Substitutions in an antibody against a Branchiibius polyketide cyclase

The target was a polyketide cyclase from Branchiibius, possibly one domain of a larger protein. The binding site ran across exposed strands, a short helical stretch and an acidic loop, and the binder was an antibody Fv.

Target sequence: MVTTERTFRVNVPVERARAYLRDFANAIDWDPGTVSCVQQDDGPIAQGTKWDNVSEVFGRKTDLTYELTRDDPQRIIFKGTNKTATSIDDITLTEIGDGALDLRYRSEVTFNGIAKVASPFLKVAFTKIAAEMERDMPGIIEQKA

Starting antibody: VH: QVQLVQSGAEVKKPGSSVKVSCKASGGSYNNLAISWVRQAPGQGLEWMGWILPPNGATNYAQKFQGRVIITADESSNTAYMELNSLKSEDTAVYYCAKNYVFTRWLSSITSVSPPRIWGQGTMVTVSS VL: DIVLTQTPLSLPVSLGDQASISCRSSQSLRYTEDADLLHWYLQKPGQSPKLLIYKASKRYSGVPDRFSGSGSGTDFTLKISRVEAEDLGVYFCSQNLPDYPITFGAGTKLELK

Predicted complex (target, then binder):
């Protein structure tokens, strides 16, 4: 299991950040690893909504199905699965006043089968992605939310 | 629910132009494009091009390059397809459809989802 | 351009029959190891096309499970396990492989005998 966690300030109201982040199709904007992310149905976003995601790490594209498994005012969880991996993206939004929030982004990726042997090397890549997200997500959310 | 509503049927003379509108409602416009597809009577489907409304980027099928202009007005959530120098073989039903596209750098437009919400179609008849 | 060849072009059936429609691509439609960008539509008379199957085998939301898609690379099949009256119409395959224009097959008319 590879885990990363970052907490950073975002200068928008929680409800605006939530509206933007709960649409996982927007991951194309803020997740360097996402190549494409398309909602499977055309309905409103709700708990249980799924996305077809294509991610790329080390030049290798992989297909995952993501599901919105928790859709609370201050906590959003996406679960991505395919044959070789499970990804949990756990987002906590904490209001700190004056139109600002602290965003905690926790990523947990579990690999199965022979993909387990790549886990130590993927830790480095995921740590770099997490650092890029911590650097870039505040500006992206402030612009687009 | 996302819906696409198109402008009404038109009768045109050869050599003229037509401009069909497609109004979208509901949903987010991020990473969504409006495609245009036509169907001559009794024939199959032919893709003409798409537009990404937030930034106006377009991609045209080579057959229509130079004759088709696809535009969008983001404030009214409306896309337009204009086809110039009409001929009788341009008689068709013209559809707009939403499909997901992604722009990951300046010039690359990528779609991994097909057009899936379609307008009702607009019949354009070209006759003398 | 990527050419999609459908067979048959006309498929007469009785209600309750199983139906099978083939689509062959002039080149591979593989995008990832688990995704081929081949899709199936149904168009009923006087209506716009409606998506049934995407990425070769995934049913679109609200599509009955009597519809199934299979195949990979260049050869794809749509099956209807028990044809119902609302299934009659013209079936199109389509591809949207990146860097190519979207193309459609010529269509297969599913009609009563």
């Amino acid at each position: 299991m590879v885990t990363t966690e970052r907490t950073f300030r975002v200068n928008v109201p929680v409800e605006r950040a939530r509206a933007y982040l709960r649409d996982f199709a927007n991951a194309i904007d803020w997740d360097p690893g996402t190549v494409s992310c398309v909602q499977q149905d055309d309905g409103p976003i709700a708990q249980g909504t799924k996305w077809d995601n294509v991610s790329e790490v080390f030049g290798r594209k992989t297909d995952l199905t993501y599901e919105l498994t928790r859709d609370d005012p201050q906590r959003i969880i996406f679960k991505g699965t395919n044959k070789t991996a499970t990804s949990i993206d756990d987002i906590t939004l904490t209001e700190i006043g004056d139109g600002a929030l602290d965003l905690r982004y926790r990523s947990e990726v579990t690999f199965n089968g022979i993909a387990k042997v790549a886990s130590p090397f993927l830790k480095v890549a995921f740590t770099k992605i997490a650092a890029e997200m911590e650097r870039d997500m505040p500006g992206i959310i402030e612009q687009k939310a | 629910q996302v819906q696409l509503v198109q402008s009404g049927a038109e009768v045109k003379k050869p050599g003229s132009s037509v401009k069909v509108s497609c109004k979208a409602s509901g949903g987010s416009y991020n990473n969504l494009a409006i495609s245009w597809v036509r169907q001559a009577p009794g024939q199959g489907l032919e893709w003409m091009g798409w537009i990404l409304p937030p930034n106006g980027a377009t991609n045209y099928a080579q057959k229509f390059q130079g004759r088709v202009i696809i535009t969008a007005d983001e404030s009214s959530n409306t896309a337009y397809m204009e086809l110039n120098s009409l001929k009788s073989e341009d008689t068709a039903v013209y559809y707009c459809a939403k499909n997901y596209v992604f722009t990951r750098w300046l010039s690359s437009i990528t779609s991994v989802s097909p057009p899936r919400i379609w307008g009702q179609g607009t019949m354009v008849t070209v006759s003398s | 351009d990527i050419v999609l060849t459908q067979t048959p072009l006309s498929l007469p059936v009785s209600l309750g029959d199983q139906a099978s429609i083939s689509c062959r691509s002039s080149q591979s439609l593989r995008y990832t190891e688990d995704a081929d960008l081949l899709h199936w539509y149904l168009q009923k008379p006087g209506q716009s096309p409606k998506l049934l199957i995407y990425k070769a085998s995934k049913r679109y939301s609200g599509v009955p499970d009597r519809f199934s898609g299979s195949g990979s690379g260049t050869d794809f099949t749509l099956k209807i396990s028990r044809v119902e009256a609302e299934d009659l119409g013209v079936y199109f395959c389509s591809q949207n492989l990146p860097d190519y224009p979207i193309t459609f097959g010529a269509g297969t008319k599913l009609e009563l005998k």

All structures and outcomes here came from computation, and none was measured in an experiment. The prefixes H: and L: mark the antibody's heavy and light chains, each numbered sequentially, and unprefixed residues belong to the target. Each mutant was made from, and compared with, the best design so far, called the baseline.

1. With H:p.Asn30Lys/H:p.Arg104Lys/H:p.Ile117Asn, computed binding went up sharply, and this mutant became the baseline. In CDR-H1, H:Asn30 had only grazed Asn26, whereas H:Lys30 formed a salt bridge with Asp29, despite lying near the like-charged Lys144. In CDR-H3, H:Lys104 kept the arginine's hydrogen bonds to the Pro32 and Thr34 backbone but lost its packing on Ile28, and H:Asn117 hydrogen-bonded to Asp42, where isoleucine had merely packed. H:Lys98 also gained a salt bridge with Asp42, while H:Arg116 lost its bond to the Asp41 backbone. Better pairing with acidic residues may explain the gain, though no single substitution could be credited.

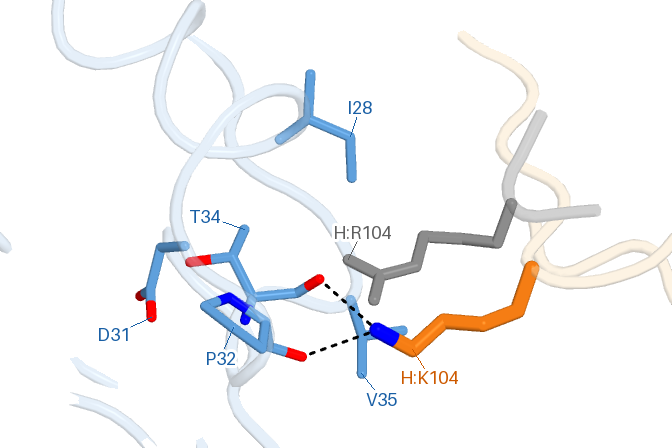
H:p.Arg104Lys beside Ile28, Pro32 and Thr34, with the old side chain gray, the new one orange and target residues blue. The close-ups each come from a single predicted structure, whose polar contacts are dashed; the text goes by what most predictions agree on, which may be fewer bonds.

2. L:p.Ala35Ser ranked better and was carried forward. The CDR-L1 alanine had hardly reached Asp63, but the serine's hydroxyl hydrogen-bonded to it. Nearby, L:Thr32 packed on Val54 and L:Glu33 gained a backbone-to-backbone hydrogen bond with Lys61, suggesting that a small donor helped seat the whole loop.

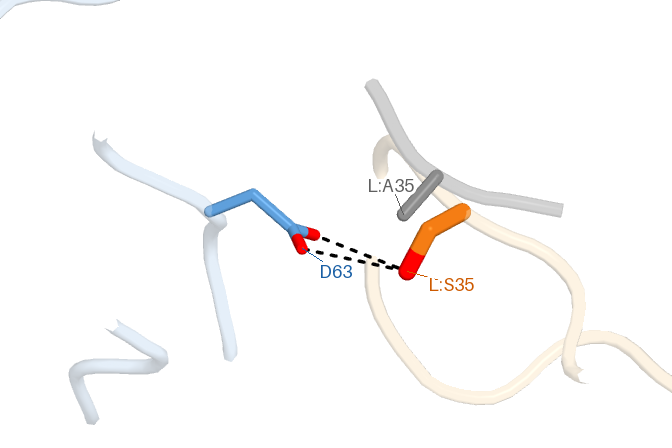
L:p.Ala35Ser next to Asp63.

3. L:p.Ser35Glu made the antibody far less likely to bind, by the model, so the serine stayed. Glutamate replaced the hydrogen bond to Asp63 with a negative charge pressed against that aspartate. Repulsion was the likely cause, and both the L:Lys55 salt bridge with Asp63 and the L:Glu33 backbone bond with Lys61 disappeared too.

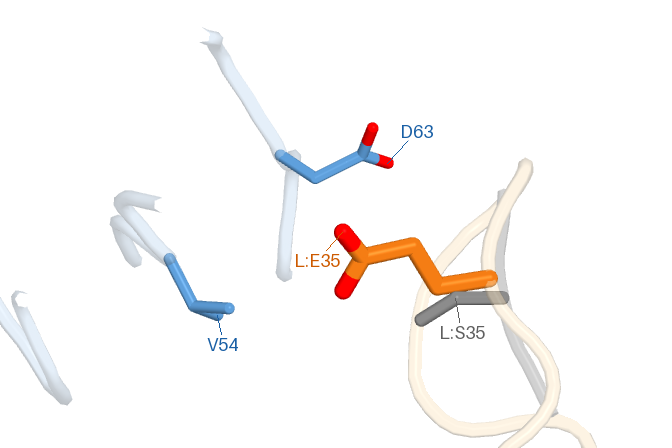
L:p.Ser35Glu with Val54 and Asp63.

4. Computed binding fell steeply with H:p.Arg116Tyr, which was discarded. From CDR-H3, the arginine had formed a salt bridge with Asp42 and hydrogen-bonded to the Gln39 backbone. Tyrosine only brushed Asp42, and L:Tyr60 lost its own bond to that residue. The acidic loop appeared to need arginine's charge and hydrogen-bond donors, which a neutral ring could not replace.

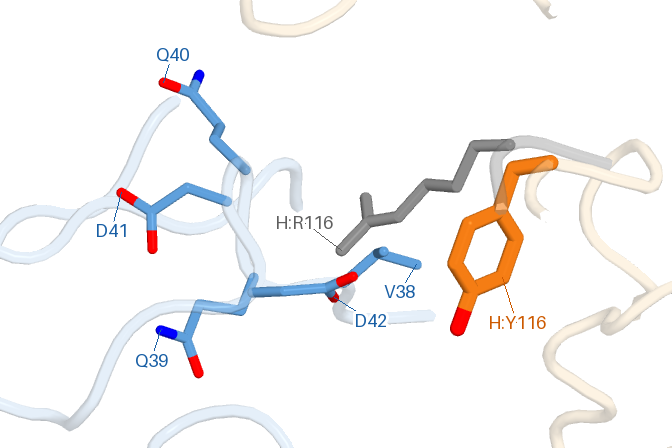
H:p.Arg116Tyr beside the target stretch from Val38 to Asp42.

5. The mutant H:p.Val112Leu/H:p.Arg116Thr/L:p.Tyr60Arg ranked far worse than the baseline. None of the new side chains held a steady contact. Gone were the light touch of H:Val112 on Ser36, the H:Arg116 bonds to Gln39 and Asp42, and the hydrogen bonds from L:Tyr60 and H:Asn117 to Asp42. Losing the arginine probably contributed, and a new arginine in CDR-L2 did not stand in for it.

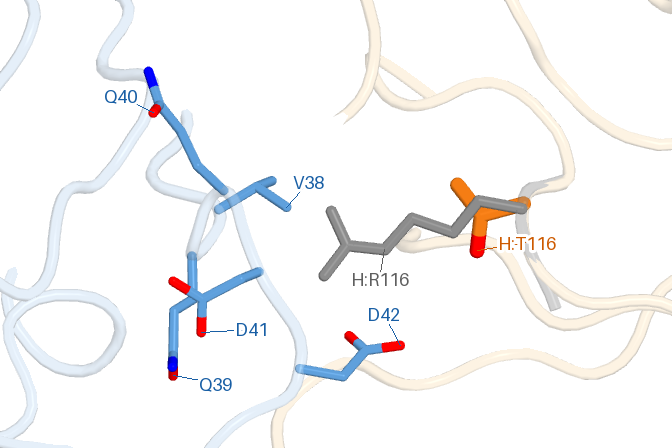
H:p.Arg116Thr with target residues Val38 to Asp42.

6. H:p.Lys30Ser ranked worse and was not kept. The lysine had packed on Asn26 and paired with Asp29, while the short, neutral serine made no lasting contact. H:Ser113 gained packing on Val38, but CDR-L1 lost contacts with Val54 and Lys61. Tested alone, this substitution suggested that the lysine's reach and charge outweighed any repulsion from Lys144.

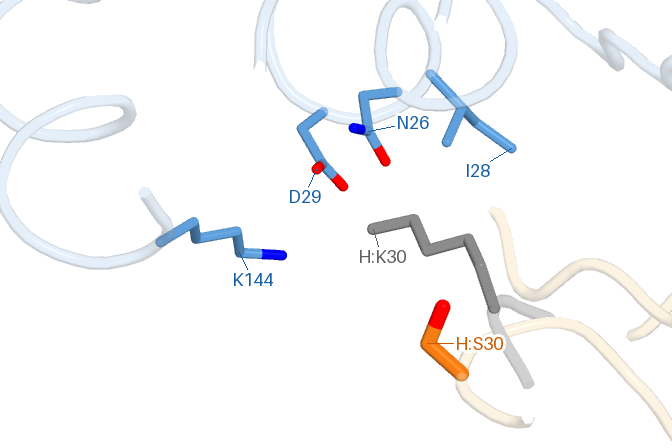
H:p.Lys30Ser near Asn26, Ile28, Asp29 and Lys144.

7. For H:p.Val112Leu/L:p.Ser35His/L:p.Tyr54Leu, computed binding went down by a large margin, and the baseline stood. The model could not place this antibody with confidence, so its new contacts were unknown. The substitutions removed the hydroxyls with which L:Ser35 had bonded to Asp63 and framework residue L:Tyr54 to Asp52. Either loss could have mattered, as could the larger side chain in CDR-H3.

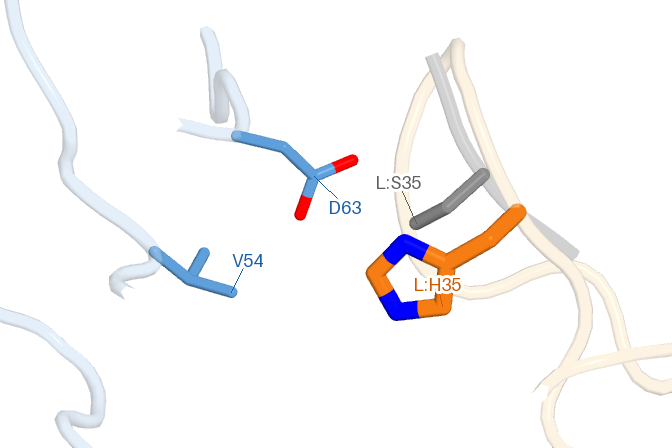
L:p.Ser35His with Val54 and Asp63.

8. By the model, L:p.Tyr31Asn was much less likely to bind, and it was dropped. The CDR-L1 tyrosine had packed on Val54 and Lys61, and the mutant had no reliable pose to inspect. An aromatic ring can cover both a valine and a lysine's hydrocarbon stem, which a small polar amide probably could not do.

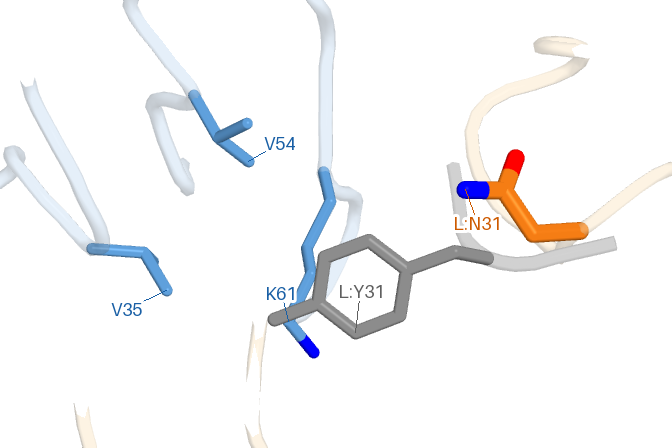
L:p.Tyr31Asn near Val35, Val54 and Lys61.

9. H:p.Tyr100His lowered computed binding, leaving the baseline unchanged. Both rings packed on Val38 from CDR-H3. H:Ser111 gained a hydrogen bond to Ser36, while L:Glu33 lost its backbone bond with Lys61. The contacts did not clearly explain the drop, although the smaller, more polar histidine may have covered the valine less well.

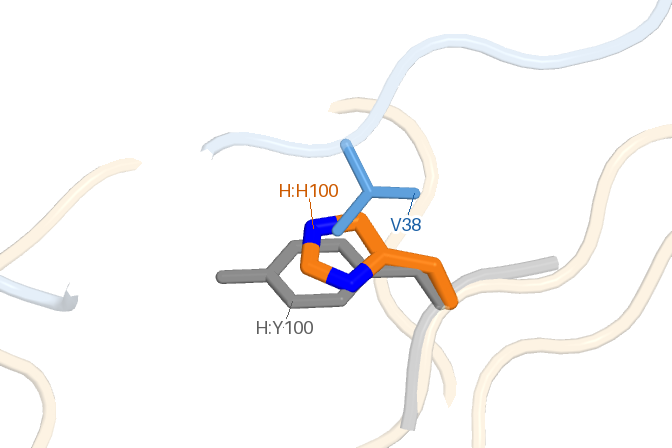
H:p.Tyr100His against Val38.

10. H:p.Arg116His/L:p.Tyr31Ile/L:p.Ser61His ranked far worse and was set aside. H:His116 did not maintain the arginine's bonds to Gln39 and Asp42, and L:Ile31 did not maintain the tyrosine's packing on Val54 and Lys61. L:His61 still packed on Asp41, as serine had. The links from L:Lys55 to Asp63 and from L:Tyr60 to Asp42 also broke. With separate regions weakened together, the blame could not be divided.

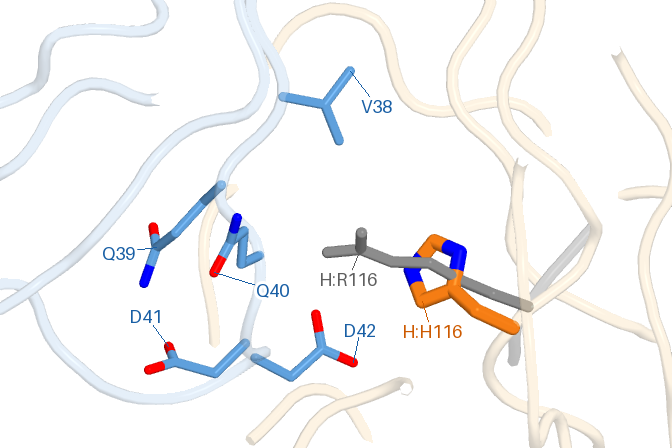
H:p.Arg116His alongside target residues Val38 to Asp42.

11. Computed binding went down with L:p.Ser61Lys, and the serine was retained. It had rested against Asp41 from CDR-L2, but the lysine found no stable partner, even beside an acidic loop. L:Tyr60 lost its bond to Asp42, and H:Lys30 its packing on Asn26. Positive charge seemed useful only where the geometry let it meet a carboxylate.

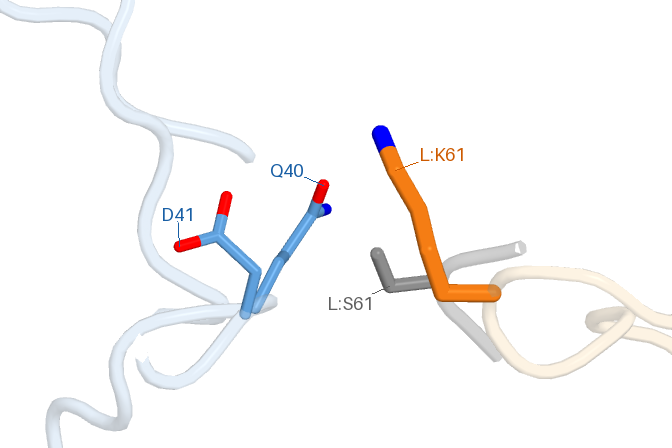
L:p.Ser61Lys near Gln40 and Asp41.

12. The model rated H:p.Asn31Asp/H:p.Tyr100Val/L:p.Tyr54His far less likely to bind than the baseline. H:Asp31 lost the asparagine's faint contact with Ile28. H:Val100 still packed on Val38, now joined by H:Ser113. L:His54 scarcely met Asp52, where tyrosine had both packed and hydrogen-bonded. That was the clearest loss, but the smaller side chain on Val38 or the added negative charge could also have hurt.

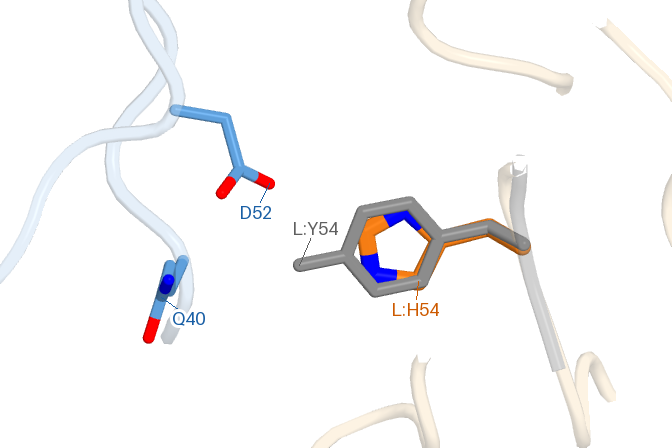
L:p.Tyr54His with Gln40 and Asp52.

13. H:p.Lys30Pro/H:p.Arg116Tyr/L:p.Ser61Thr brought a large fall in computed binding and was not adopted. H:Pro30 gave up the lysine's contacts with Asn26 and Asp29, and L:Thr61 only skimmed Gln40 and Asp41. This time H:Tyr116 hydrogen-bonded to Asp42, and H:Gln1 packed there, but H:Asn117 and L:Tyr60 lost their bonds to it. These new neutral contacts apparently could not make up for the missing salt bridges.

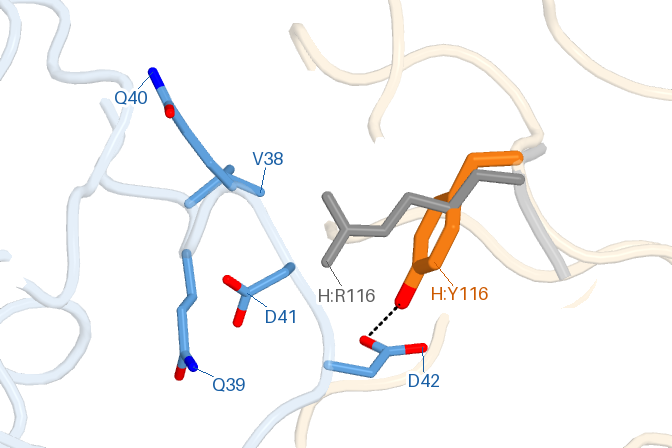
H:p.Arg116Tyr next to the target segment from Val38 to Asp42.

14. L:p.Tyr60Trp ranked worse, so the tyrosine remained. Its hydrogen bond to Asp42 gave way to glancing contacts between the tryptophan and Gln40 and Asp42, and new packing of H:Lys104 on Ile28 did not compensate. A well-placed hydroxyl seemed to matter more here than a larger ring.

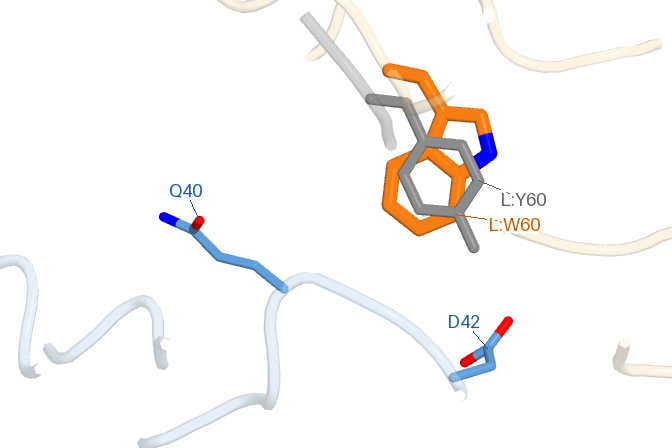
L:p.Tyr60Trp beside Gln40 and Asp42.

15. H:p.Pro115Leu raised computed binding and became the new baseline. Neither residue made steady contact with the target from this CDR-H3 position. Elsewhere, H:Lys30 gained packing on Ala25 and a hydrogen bond to Asn26, and H:Ser111 bonded to Ser36, while H:Phe102 lost contact with Cys37 and H:Asn117 lost its bond to Asp42. The benefit was presumably indirect, perhaps because removing proline's backbone constraint let the loop settle differently.

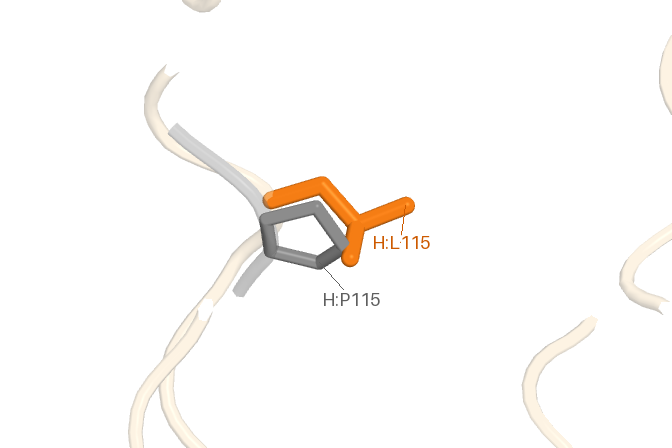
H:p.Pro115Leu, with no target residue close enough to be drawn.

16. With H:p.Gly27His, the antibody was less likely to bind, by the model, and the glycine was kept. It had been at the edge of contact with Asp42, whereas histidine held no contact. H:Lys30 lost its packing on Ala25 and its hydrogen bond to Asn26, so glycine's flexibility may have helped CDR-H1 position that lysine.

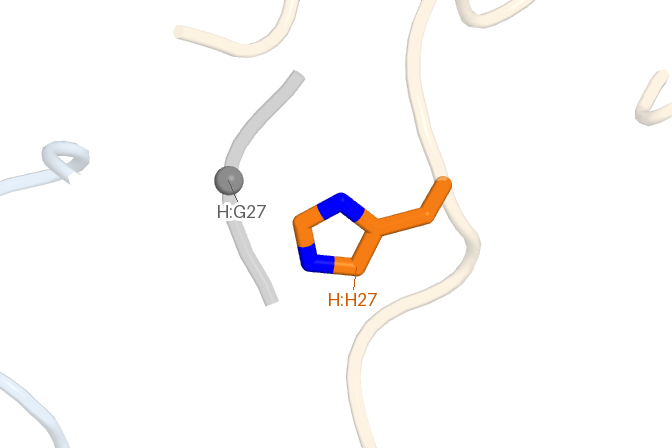
H:p.Gly27His, with the old binder laid onto the new pose and no target residue near enough to be drawn.

17. L:p.Tyr31Gln ranked worse and was not carried forward. Glutamine made only marginal contact with Val54, Lys61 and Asp63 in place of the ring's packing. L:Thr32 came off Val54 and L:Glu33 lost its backbone bond with Lys61. The like-charge encounter between L:Asp34 and Asp63 also went away, without rescuing the mutant. As with asparagine, an amide seemed a poor replacement for the ring.

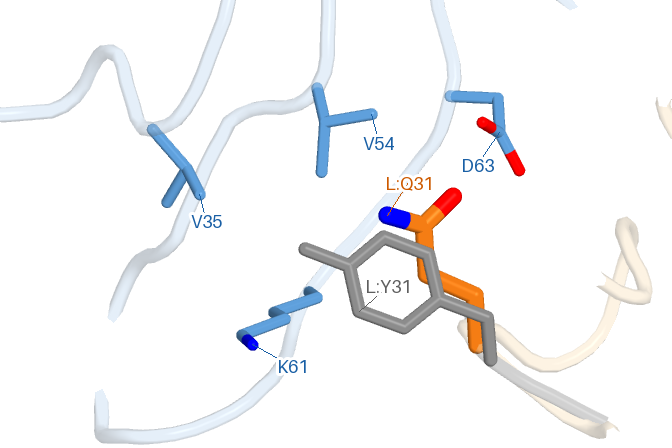
L:p.Tyr31Gln among Val35, Val54, Lys61 and Asp63.

The best design overall was mutant 15, which carried H:p.Asn30Lys/H:p.Arg104Lys/H:p.Pro115Leu/H:p.Ile117Asn/L:p.Ala35Ser. It ranked far better than the starting antibody, and its interface was predicted with confidence.

Final antibody: VH: QVQLVQSGAEVKKPGSSVKVSCKASGGSYKNLAISWVRQAPGQGLEWMGWILPPNGATNYAQKFQGRVIITADESSNTAYMELNSLKSEDTAVYYCAKNYVFTKWLSSITSVSPLRNWGQGTMVTVSS VL: DIVLTQTPLSLPVSLGDQASISCRSSQSLRYTEDSDLLHWYLQKPGQSPKLLIYKASKRYSGVPDRFSGSGSGTDFTLKISRVEAEDLGVYFCSQNLPDYPITFGAGTKLELK

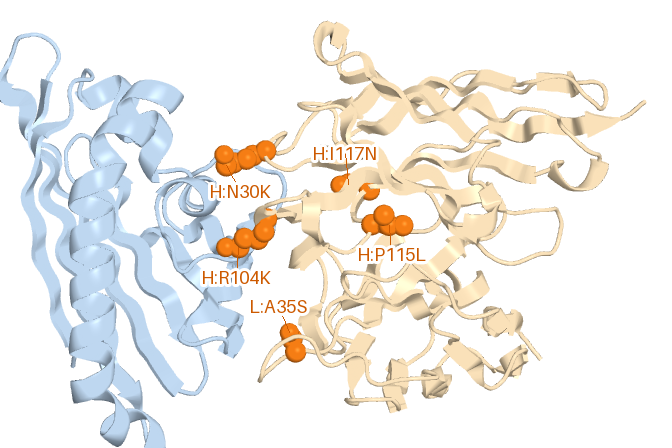
The whole final complex, with the target pale blue, the binder pale orange and side chains that differ from the start as orange spheres.

The predictions favored a binder that met this target's aspartates with well-placed positive charges and hydroxyls. Asp42 was the hub, pairing with H:Arg116 and H:Lys98 and accepting a hydrogen bond from L:Tyr60, while the arginine also held the backbone from Gln39 to Asp41. Asp29 suited the long, positive H:Lys30. Asp63 took the small donor L:Ser35 along with L:Thr32 and L:Lys55, and Asp52 took L:Tyr54 and L:Lys58, though of these only the serine was tested alone.

On the exposed valines, the predictions favored aromatic rings: L:Tyr31 over Val54 and Lys61, and H:Tyr100 on Val38, beside the untested H:Phe102. Loop shape appeared to count as well, with glycine preferred at H:27 and leucine over proline at H:115. The changes to avoid, by the model, were another acid facing Asp63, amides in place of L:Tyr31, removal of the charges at H:30 and H:116, and extra bulk or charge at L:60 and L:61 that found no partner.